Researcher: The target is a carbohydrate porin from the Klebsiella/Raoultella group: MAMVRASFEGSHKFTQQAQVEYLLAFHDYDNGRDNTDNRKNYGAIVRPMYFWNDVHSTWLEAGYQRVDYDQGGDNHGWKLTLSQNIAIGMGPEFRPMLRFYVTGGQVDNEHTAKVNGTQDQQLDSLNVGGMFEAWF

The starting minibinder is: MRLIIDFSLFEDNGGRLAFFIIIIIDDDDKAYYFVFVYDPDDDEFYFFVNDYFDSDDFSFDSFQIDNLKLEEAREIRR

Predicted complex (target, then binder):
Amino acid sequence: MAMVRASFEGSHKFTQQAQVEYLLAFHDYDNGRDNTDNRKNYGAIVRPMYFWNDVHSTWLEAGYQRVDYDQGGDNHGWKLTLSQNIAIGMGPEFRPMLRFYVTGGQVDNEHTAKVNGTQDQQLDSLNVGGMFEAWF
Amino acid sequence: MRLIIDFSLFEDNGGRLAFFIIIIIDDDDKAYYFVFVYDPDDDEFYFFVNDYFDSDDFSFDSFQIDNLKLEEAREIRR
């Protein structure tokens, strides 16, 4: 069984109030037997952020994920999230944080449909909610 | 230790669901997921539990939560 993982992540501050975070990731899984679960995972996330002050910020996040299976088919999707955030501190690392968000996205899981013997279908979704995060 | 609580209204091609999700990540980076779902169209409640985090995915907190919602919606609608 062999597994290769690589990722590139980082951030860049354009101003004291504007920055971006990003991730680019790859995972190659090889079970070494008969290739039944062999797959390549690709992921990318970009998150522009604007901090109005040391309490309020607005984040936009775009993401993409794709899995290519050796047995055929792929699973892929994208999403876009806009959030308004409340925290104590100017920066993405500060907690506790309360987020209110809207996420829209699409997935097309061709491999999963093929394995399950169901029809391949693009699924659209919309998600509106709130999230609380804390470290302790 | 980290705590994430998410509450949301989710809609896809199969209808609407309400999610309430609690994620606890311990100091060993093991994640425990508690997912409560209400389906207003059927007046049904669902509860799902996962008791550890599999680090083979490249998803981060936001993608993990969104992926959970999609997977539980699929399971409910099977």

Modeller: All structures and binding outcomes here are computed predictions, not experimental measurements.

Researcher: Is the F10L/E11K/S55D variant predicted to bind worse than the starting design, our template?

Modeller: No, they're comparable, so the template stays. L10 keeps the phenylalanine's packing against target N127 but loses S125, and D55 only grazes target R5. Position 11 bonds to target L126 through the backbone, which may explain why charge reversal is tolerated.

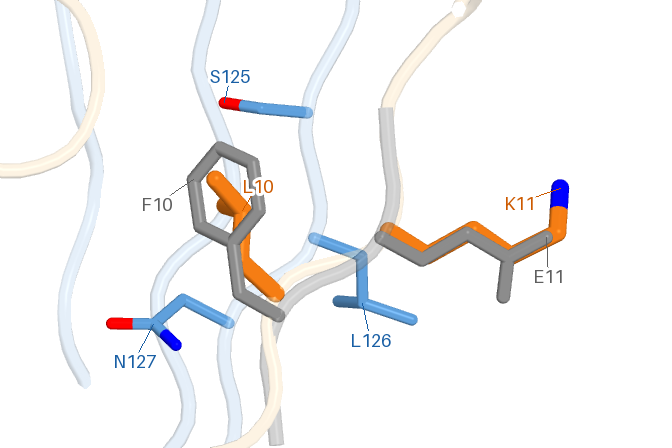
F10L/E11K beside target S125, L126 and N127, with old side chains gray, new ones orange and target residues blue. These views use one predicted model apiece and draw its polar contacts as dashes; some don't hold up in repeat predictions, and the text doesn't count them.

Researcher: Is the predicted effect of S59M/L70F on affinity enhancing, neutral or detrimental?

Modeller: Neutral. Binder loop residue 59 trades a faint contact with target Q65 for faint ones with L23, A25 and G43. In the binder's helix, F70 rests against target V107 and S125, which leucine only brushes, without evident benefit.

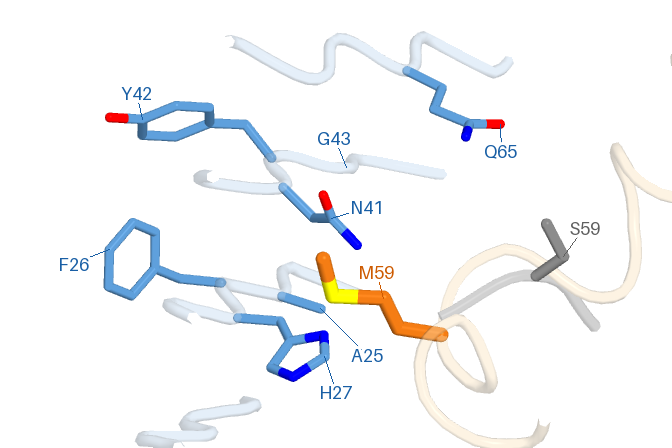
S59M near target A25, G43 and Q65.

Researcher: Which is expected to bind more tightly, R2K/L70I or the template?

Modeller: The variant, which becomes the template. K2 lies against target W135 as arginine does, while I70 firms up the contact with target V107. Elsewhere, binder I5 gains packing on target F132, though binder D56 loses its salt bridge to target R5. Branched isoleucine may fit the valine well, but neither mutation is isolated.

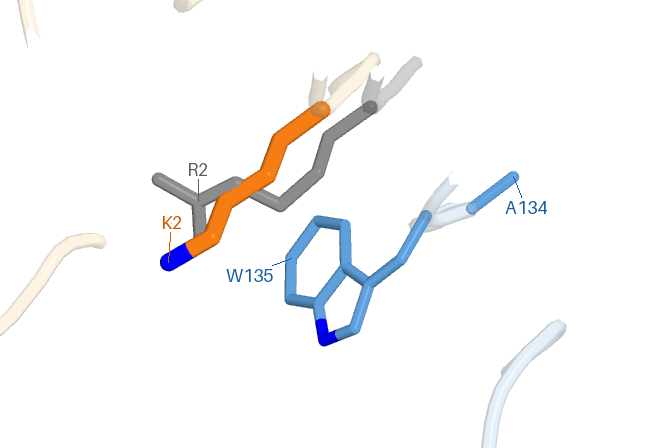
R2K beside target A134 and W135.

Researcher: Is N13Y/D56E predicted to improve on the template?

Modeller: No, it's roughly equal. Y13 still leans on target L123 but gives up hydrogen bonds to the Q122 and D124 backbone. E56 loses the aspartate's links to target H27, N41 and R39. These polar contacts from the binder's loops seem dispensable.

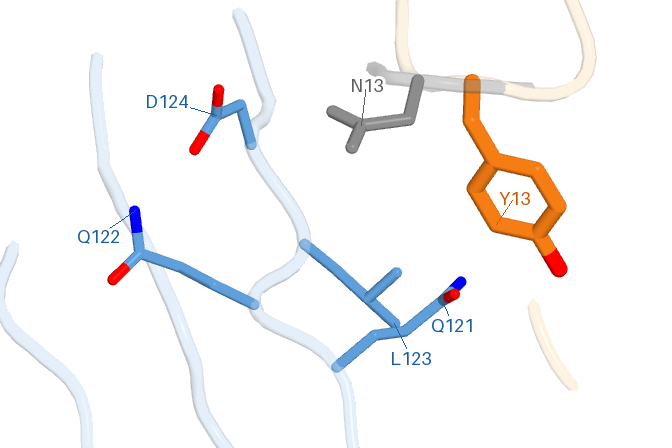
N13Y beside target Q122, L123 and D124.

Researcher: Would D6S/F58L/I70N hurt the binder's modelled grip?

Modeller: Yes, predicted binding weakens. S6 keeps the hydrogen bond to target Y101 but no longer packs against it. Residue 58 moves from target A25 and H27 to W135, and polar N70 scarcely reaches target V107. Losing the charge at 6 or the hydrophobic contact at 70 could each contribute.

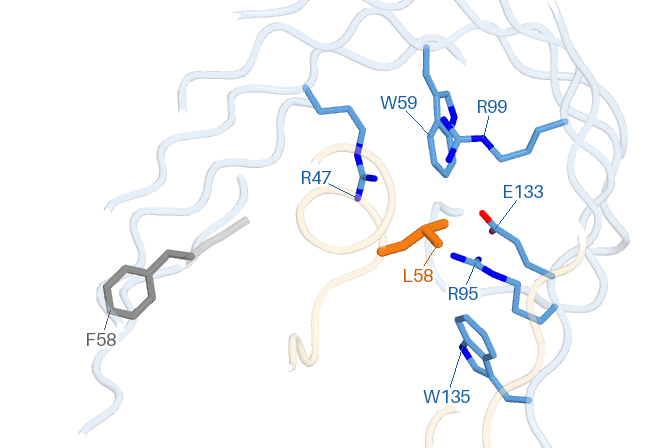
F58L, with the old binder overlaid on the new pose, near target R47, E133 and W135.

Researcher: Is D12V/F58P likely to reinforce the computed interaction?

Modeller: No, it's likely left as is. Binder residue 12 switches from target S125 to L123, and P58 makes no lasting contact. The phenylalanine's packing on target A25 and H27 therefore appears unnecessary here.

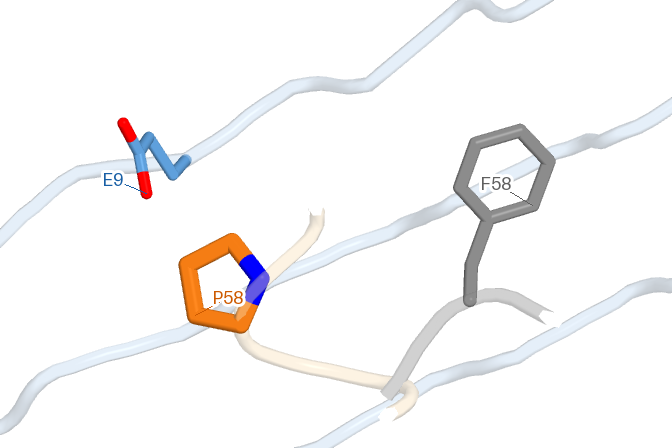
F58P near target E9, with the old binder overlaid on the new pose.

Researcher: Is L3Y/E11I predicted to bind worse than the template?

Modeller: Yes, far worse. Both strand positions keep their backbone bonds, while Y3 adds packing on target F136 and I11 on target L126. Binder I5 loses its packing against target F132, hinting at a disturbed strand, but the contacts don't explain so large a drop.

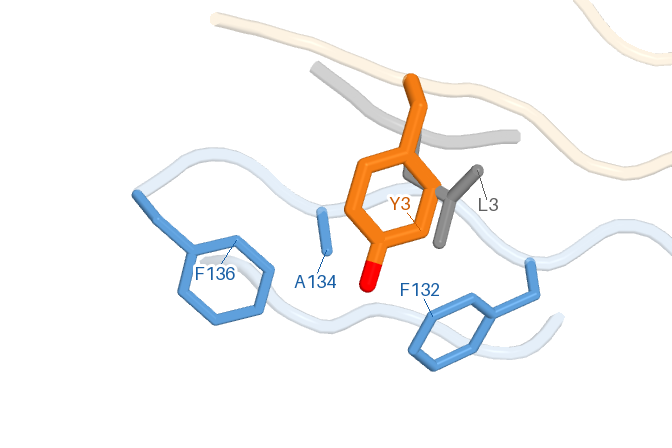
L3Y beside target F132, A134 and F136.

Researcher: How would you classify the predicted effect of D6W/R78I on affinity?

Modeller: Strongly detrimental. W6 still contacts target Y101 and M131, but the binder shifts, and its F63 comes off target G63 and Q65. Binder residue 78 has no stable contact in either form, so replacing the small, acidic D6 with a bulky ring is the likelier cause.

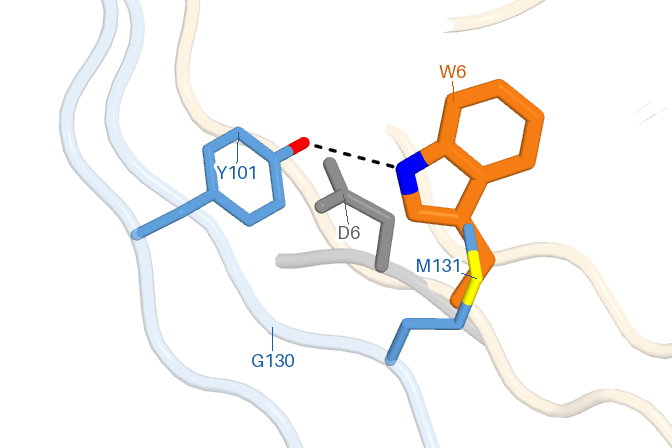
D6W beside target Y101, G130 and M131.

Researcher: Between S55A/F60K and the template, which has the tighter predicted binding?

Modeller: Neither; they look equivalent. A55 drops a glancing contact with target R5. K60 keeps the phenylalanine's contact with target I45 but loses L23 and R47, suggesting this loop position needs no aromatic ring.

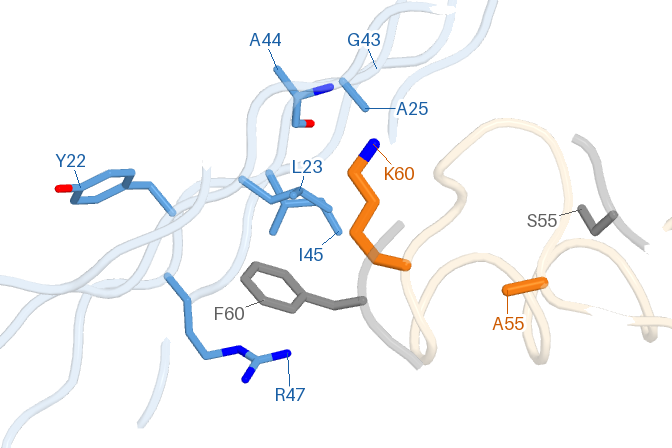
S55A/F60K with target L23, I45 and R47.

Researcher: Do the predictions make L3T/S8N an improvement?

Modeller: No, a step backward. T3 retains the backbone bond to target A134, while binder residue 8 redirects its hydrogen bond from target N127 to Y101. That change could matter, as could losing leucine at 3, which the L3Y trial also replaces.

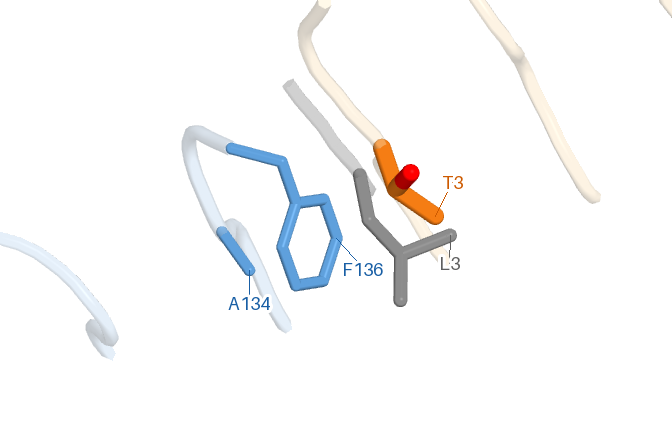
L3T beside target A134 and F136.

Researcher: Would N13P/F60L/E71D be expected to loosen the binder's hold?

Modeller: No, predicted binding holds steady. P13 loses the hydrogen bonds to target Q122 and D124, L60 leaves target L23, I45 and R47, and the shorter D71 no longer bonds to target N109. None of those contacts looks essential.

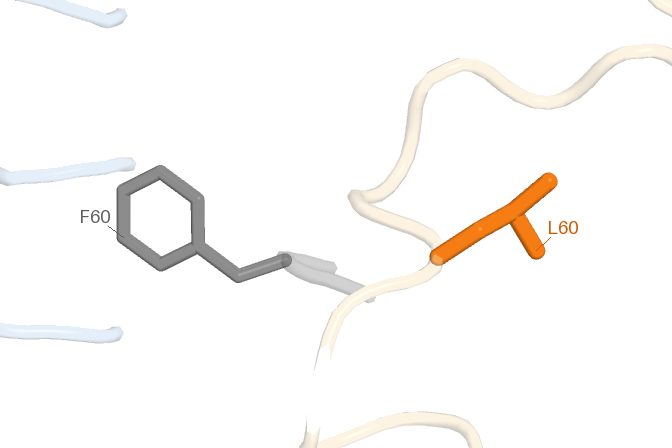
F60L, with the old binder overlaid on the new pose and no target residue near enough to draw.

Researcher: Is the modelled interaction reinforced by F7M/F60M?

Modeller: No, it's about the same. M7 loses the ring's packing on target G130 but keeps the backbone bond, which may be what counts there. M60 makes no persistent contact, again suggesting binder F60 is replaceable.

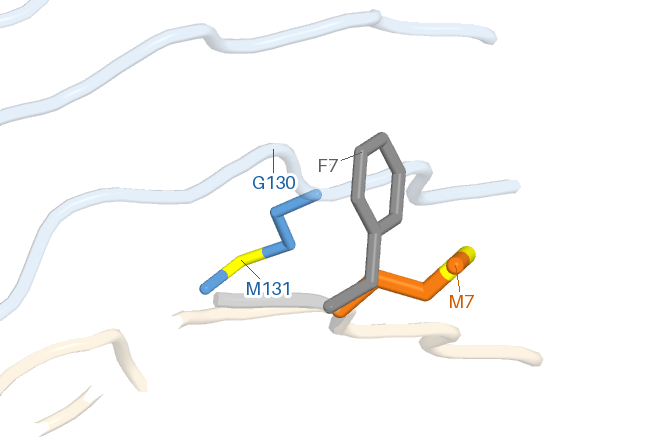
F7M beside target G130 and M131.

Researcher: Does F60T/S62Q/D66W bind worse than the template in the predictions?

Modeller: No, it's better, and becomes the template. W66 trades a salt bridge with target K79 for broad packing on W78, K79, T103, G105 and V107, plus a hydrogen bond to S125. T60 takes over hydrogen bonding to target E61 from binder S62, while Q62 lies against target R99, Y101 and M131. The target's glycine plausibly leaves room for a large flat ring, though the gain belongs to the mutations as a set.

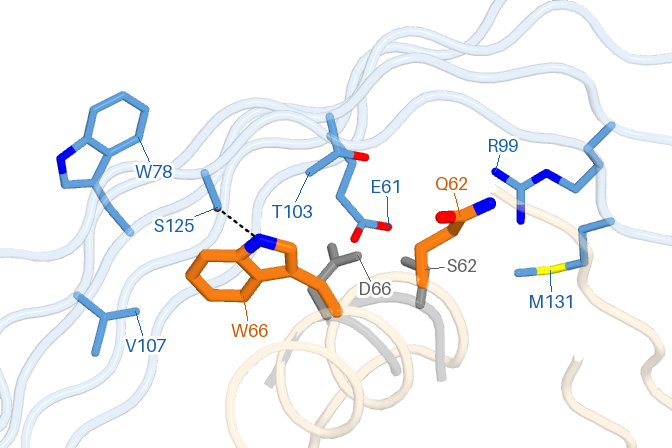
S62Q/D66W among target E61, W78, R99, T103, V107, S125 and M131.

Researcher: Is M1G/F7L enhancing, neutral or detrimental for computed affinity?

Modeller: Neutral. G1 loses the methionine's packing on target F136, which binder I24 now touches. The backbone bonds from G1 to target F136 and from L7 to target G130 persist, consistent with strand pairing that tolerates different side chains at these positions.

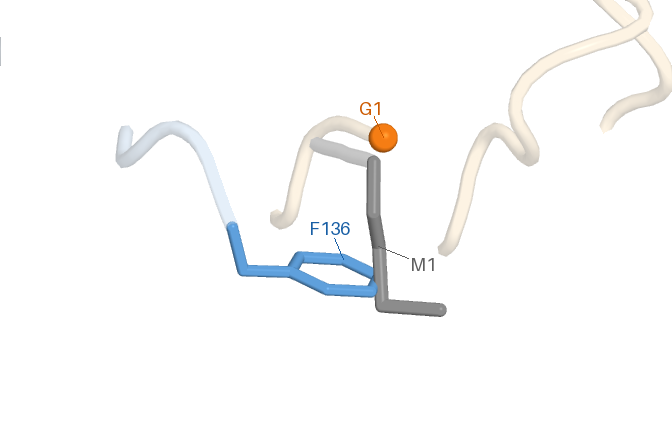
M1G beside target F136.

Researcher: Compare D6F/W66Y with the template: which is predicted to bind more tightly?

Modeller: The template, by a wide margin. F6 packs against target Y101 and M131, but its ring cannot make the aspartate's hydrogen bond. Y66 keeps most of the tryptophan's contacts, losing target W78 and adding bonds to the G105 and Q106 backbone. Given the other replacements of binder D6, that position is the stronger suspect, although Y66 may contribute.

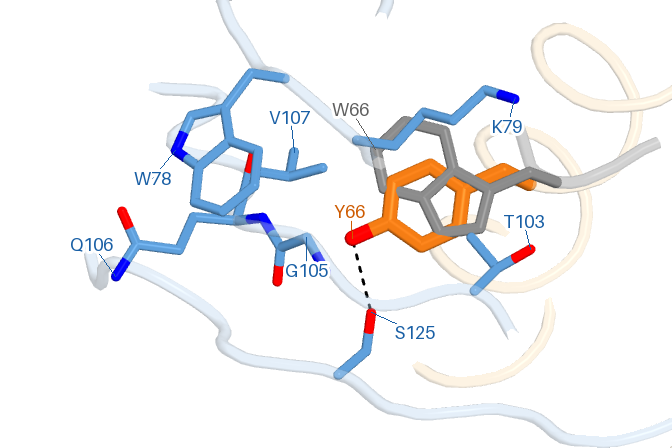
W66Y among target W78, K79, T103, G105, Q106 and S125.

Researcher: Is D57F/F58P a predicted improvement on the template?

Modeller: Yes, and it is carried forward. Where D57 has no stable contact, F57 spreads over target A25, F26, H27, N41, Y42 and G43. P58 meets target L23 and A25, and binder D61 gains salt bridges to target R47 and R99. Since F58P is neutral alongside D12V, the new ring lying over small alanine and glycine residues probably matters, perhaps with proline shaping the loop.

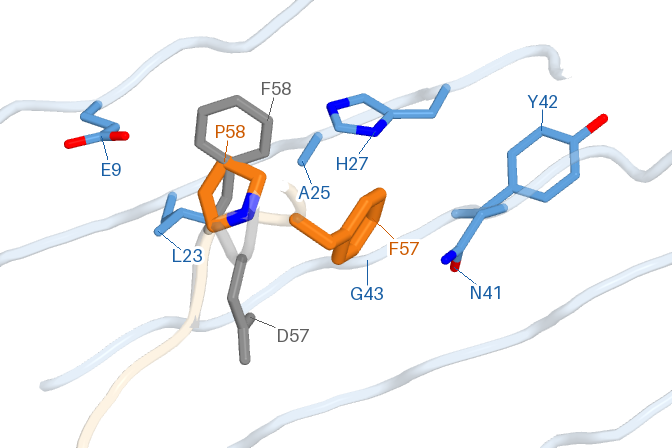
D57F/F58P among target L23, A25, H27, N41, Y42 and G43.

Researcher: Would E11Q/W66H/K69F hurt the predicted grip on the target?

Modeller: Yes, binding is expected to weaken. Q11 keeps its backbone bond, but the smaller H66 loses target W78, G105 and V107. F69 still touches target N127, without the lysine's hydrogen bonds to Y101 and N127. Either loss on the helix could account for the decline.

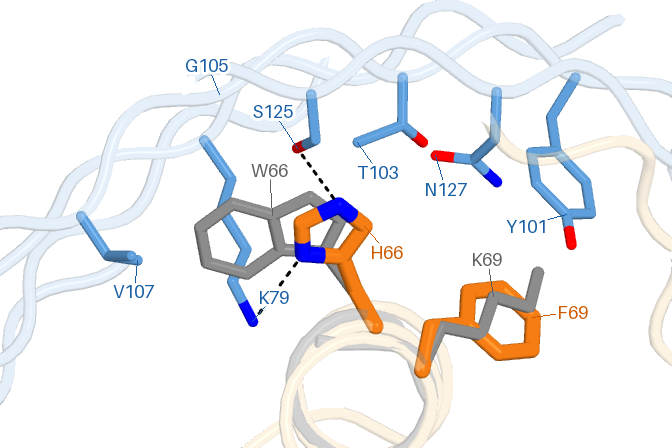
W66H/K69F among target K79, Y101, G105, V107 and N127.

Researcher: Is S55D/I65L likely to strengthen the modelled interaction?

Modeller: No, it's likely unchanged. Binder residue 55 has no lasting contact either way, and L65 sits against target M131 as isoleucine does, a conservative hydrophobic swap.

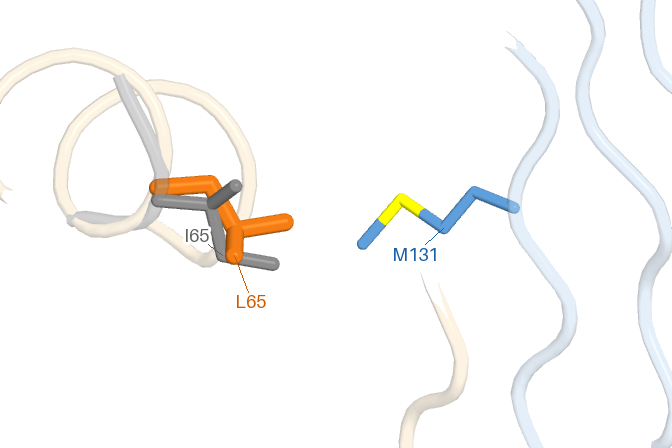
I65L beside target M131.

Researcher: Which design comes out best overall?

Modeller: The one carrying R2K/L70I, F60T/S62Q/D66W and D57F/F58P. It is predicted to bind far better than the start, with a confidently modelled interface.

Its sequence is: MKLIIDFSLFEDNGGRLAFFIIIIIDDDDKAYYFVFVYDPDDDEFYFFVNDYFDSDFPSTDQFQIWNLKIEEAREIRR

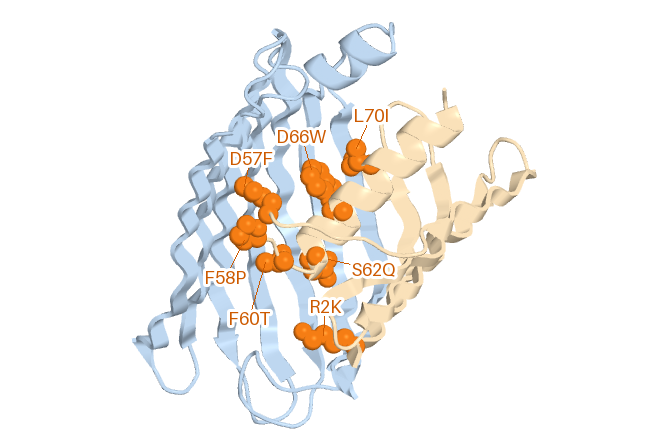
The whole final complex, with the target pale blue, the binder pale orange and side chains that differ from the start as orange spheres.

Researcher: What does this target want from a binder?

Modeller: The predictions favor a strand, binder residues 1 to 11, that pairs through its backbone with target L126 to F136. Positions 1, 7 and 10 tolerate the replacements tried, while leucine at 3, aspartate at 6 and serine at 8 are best kept. Serine and tryptophan at 6 also bond to target Y101, so the aspartate's charge or shape may matter beyond that bond.

On the helix, they favor tryptophan at 66 over target G105 and its neighbors, lysine at 69 donating hydrogen bonds to target Y101 and N127, and isoleucine at 70 against target V107. In the preceding loop, they favor phenylalanine at 57 over target A25 and G43, followed by proline. Binder positions 13, 55 and 60 are permissive.

Because the mutations come in groups, these assignments are inferences. With that limit, the predictions argue against replacing binder L3, shrinking W66, removing the donor at 69, making 70 polar and, above all, putting a bulky aromatic at 6.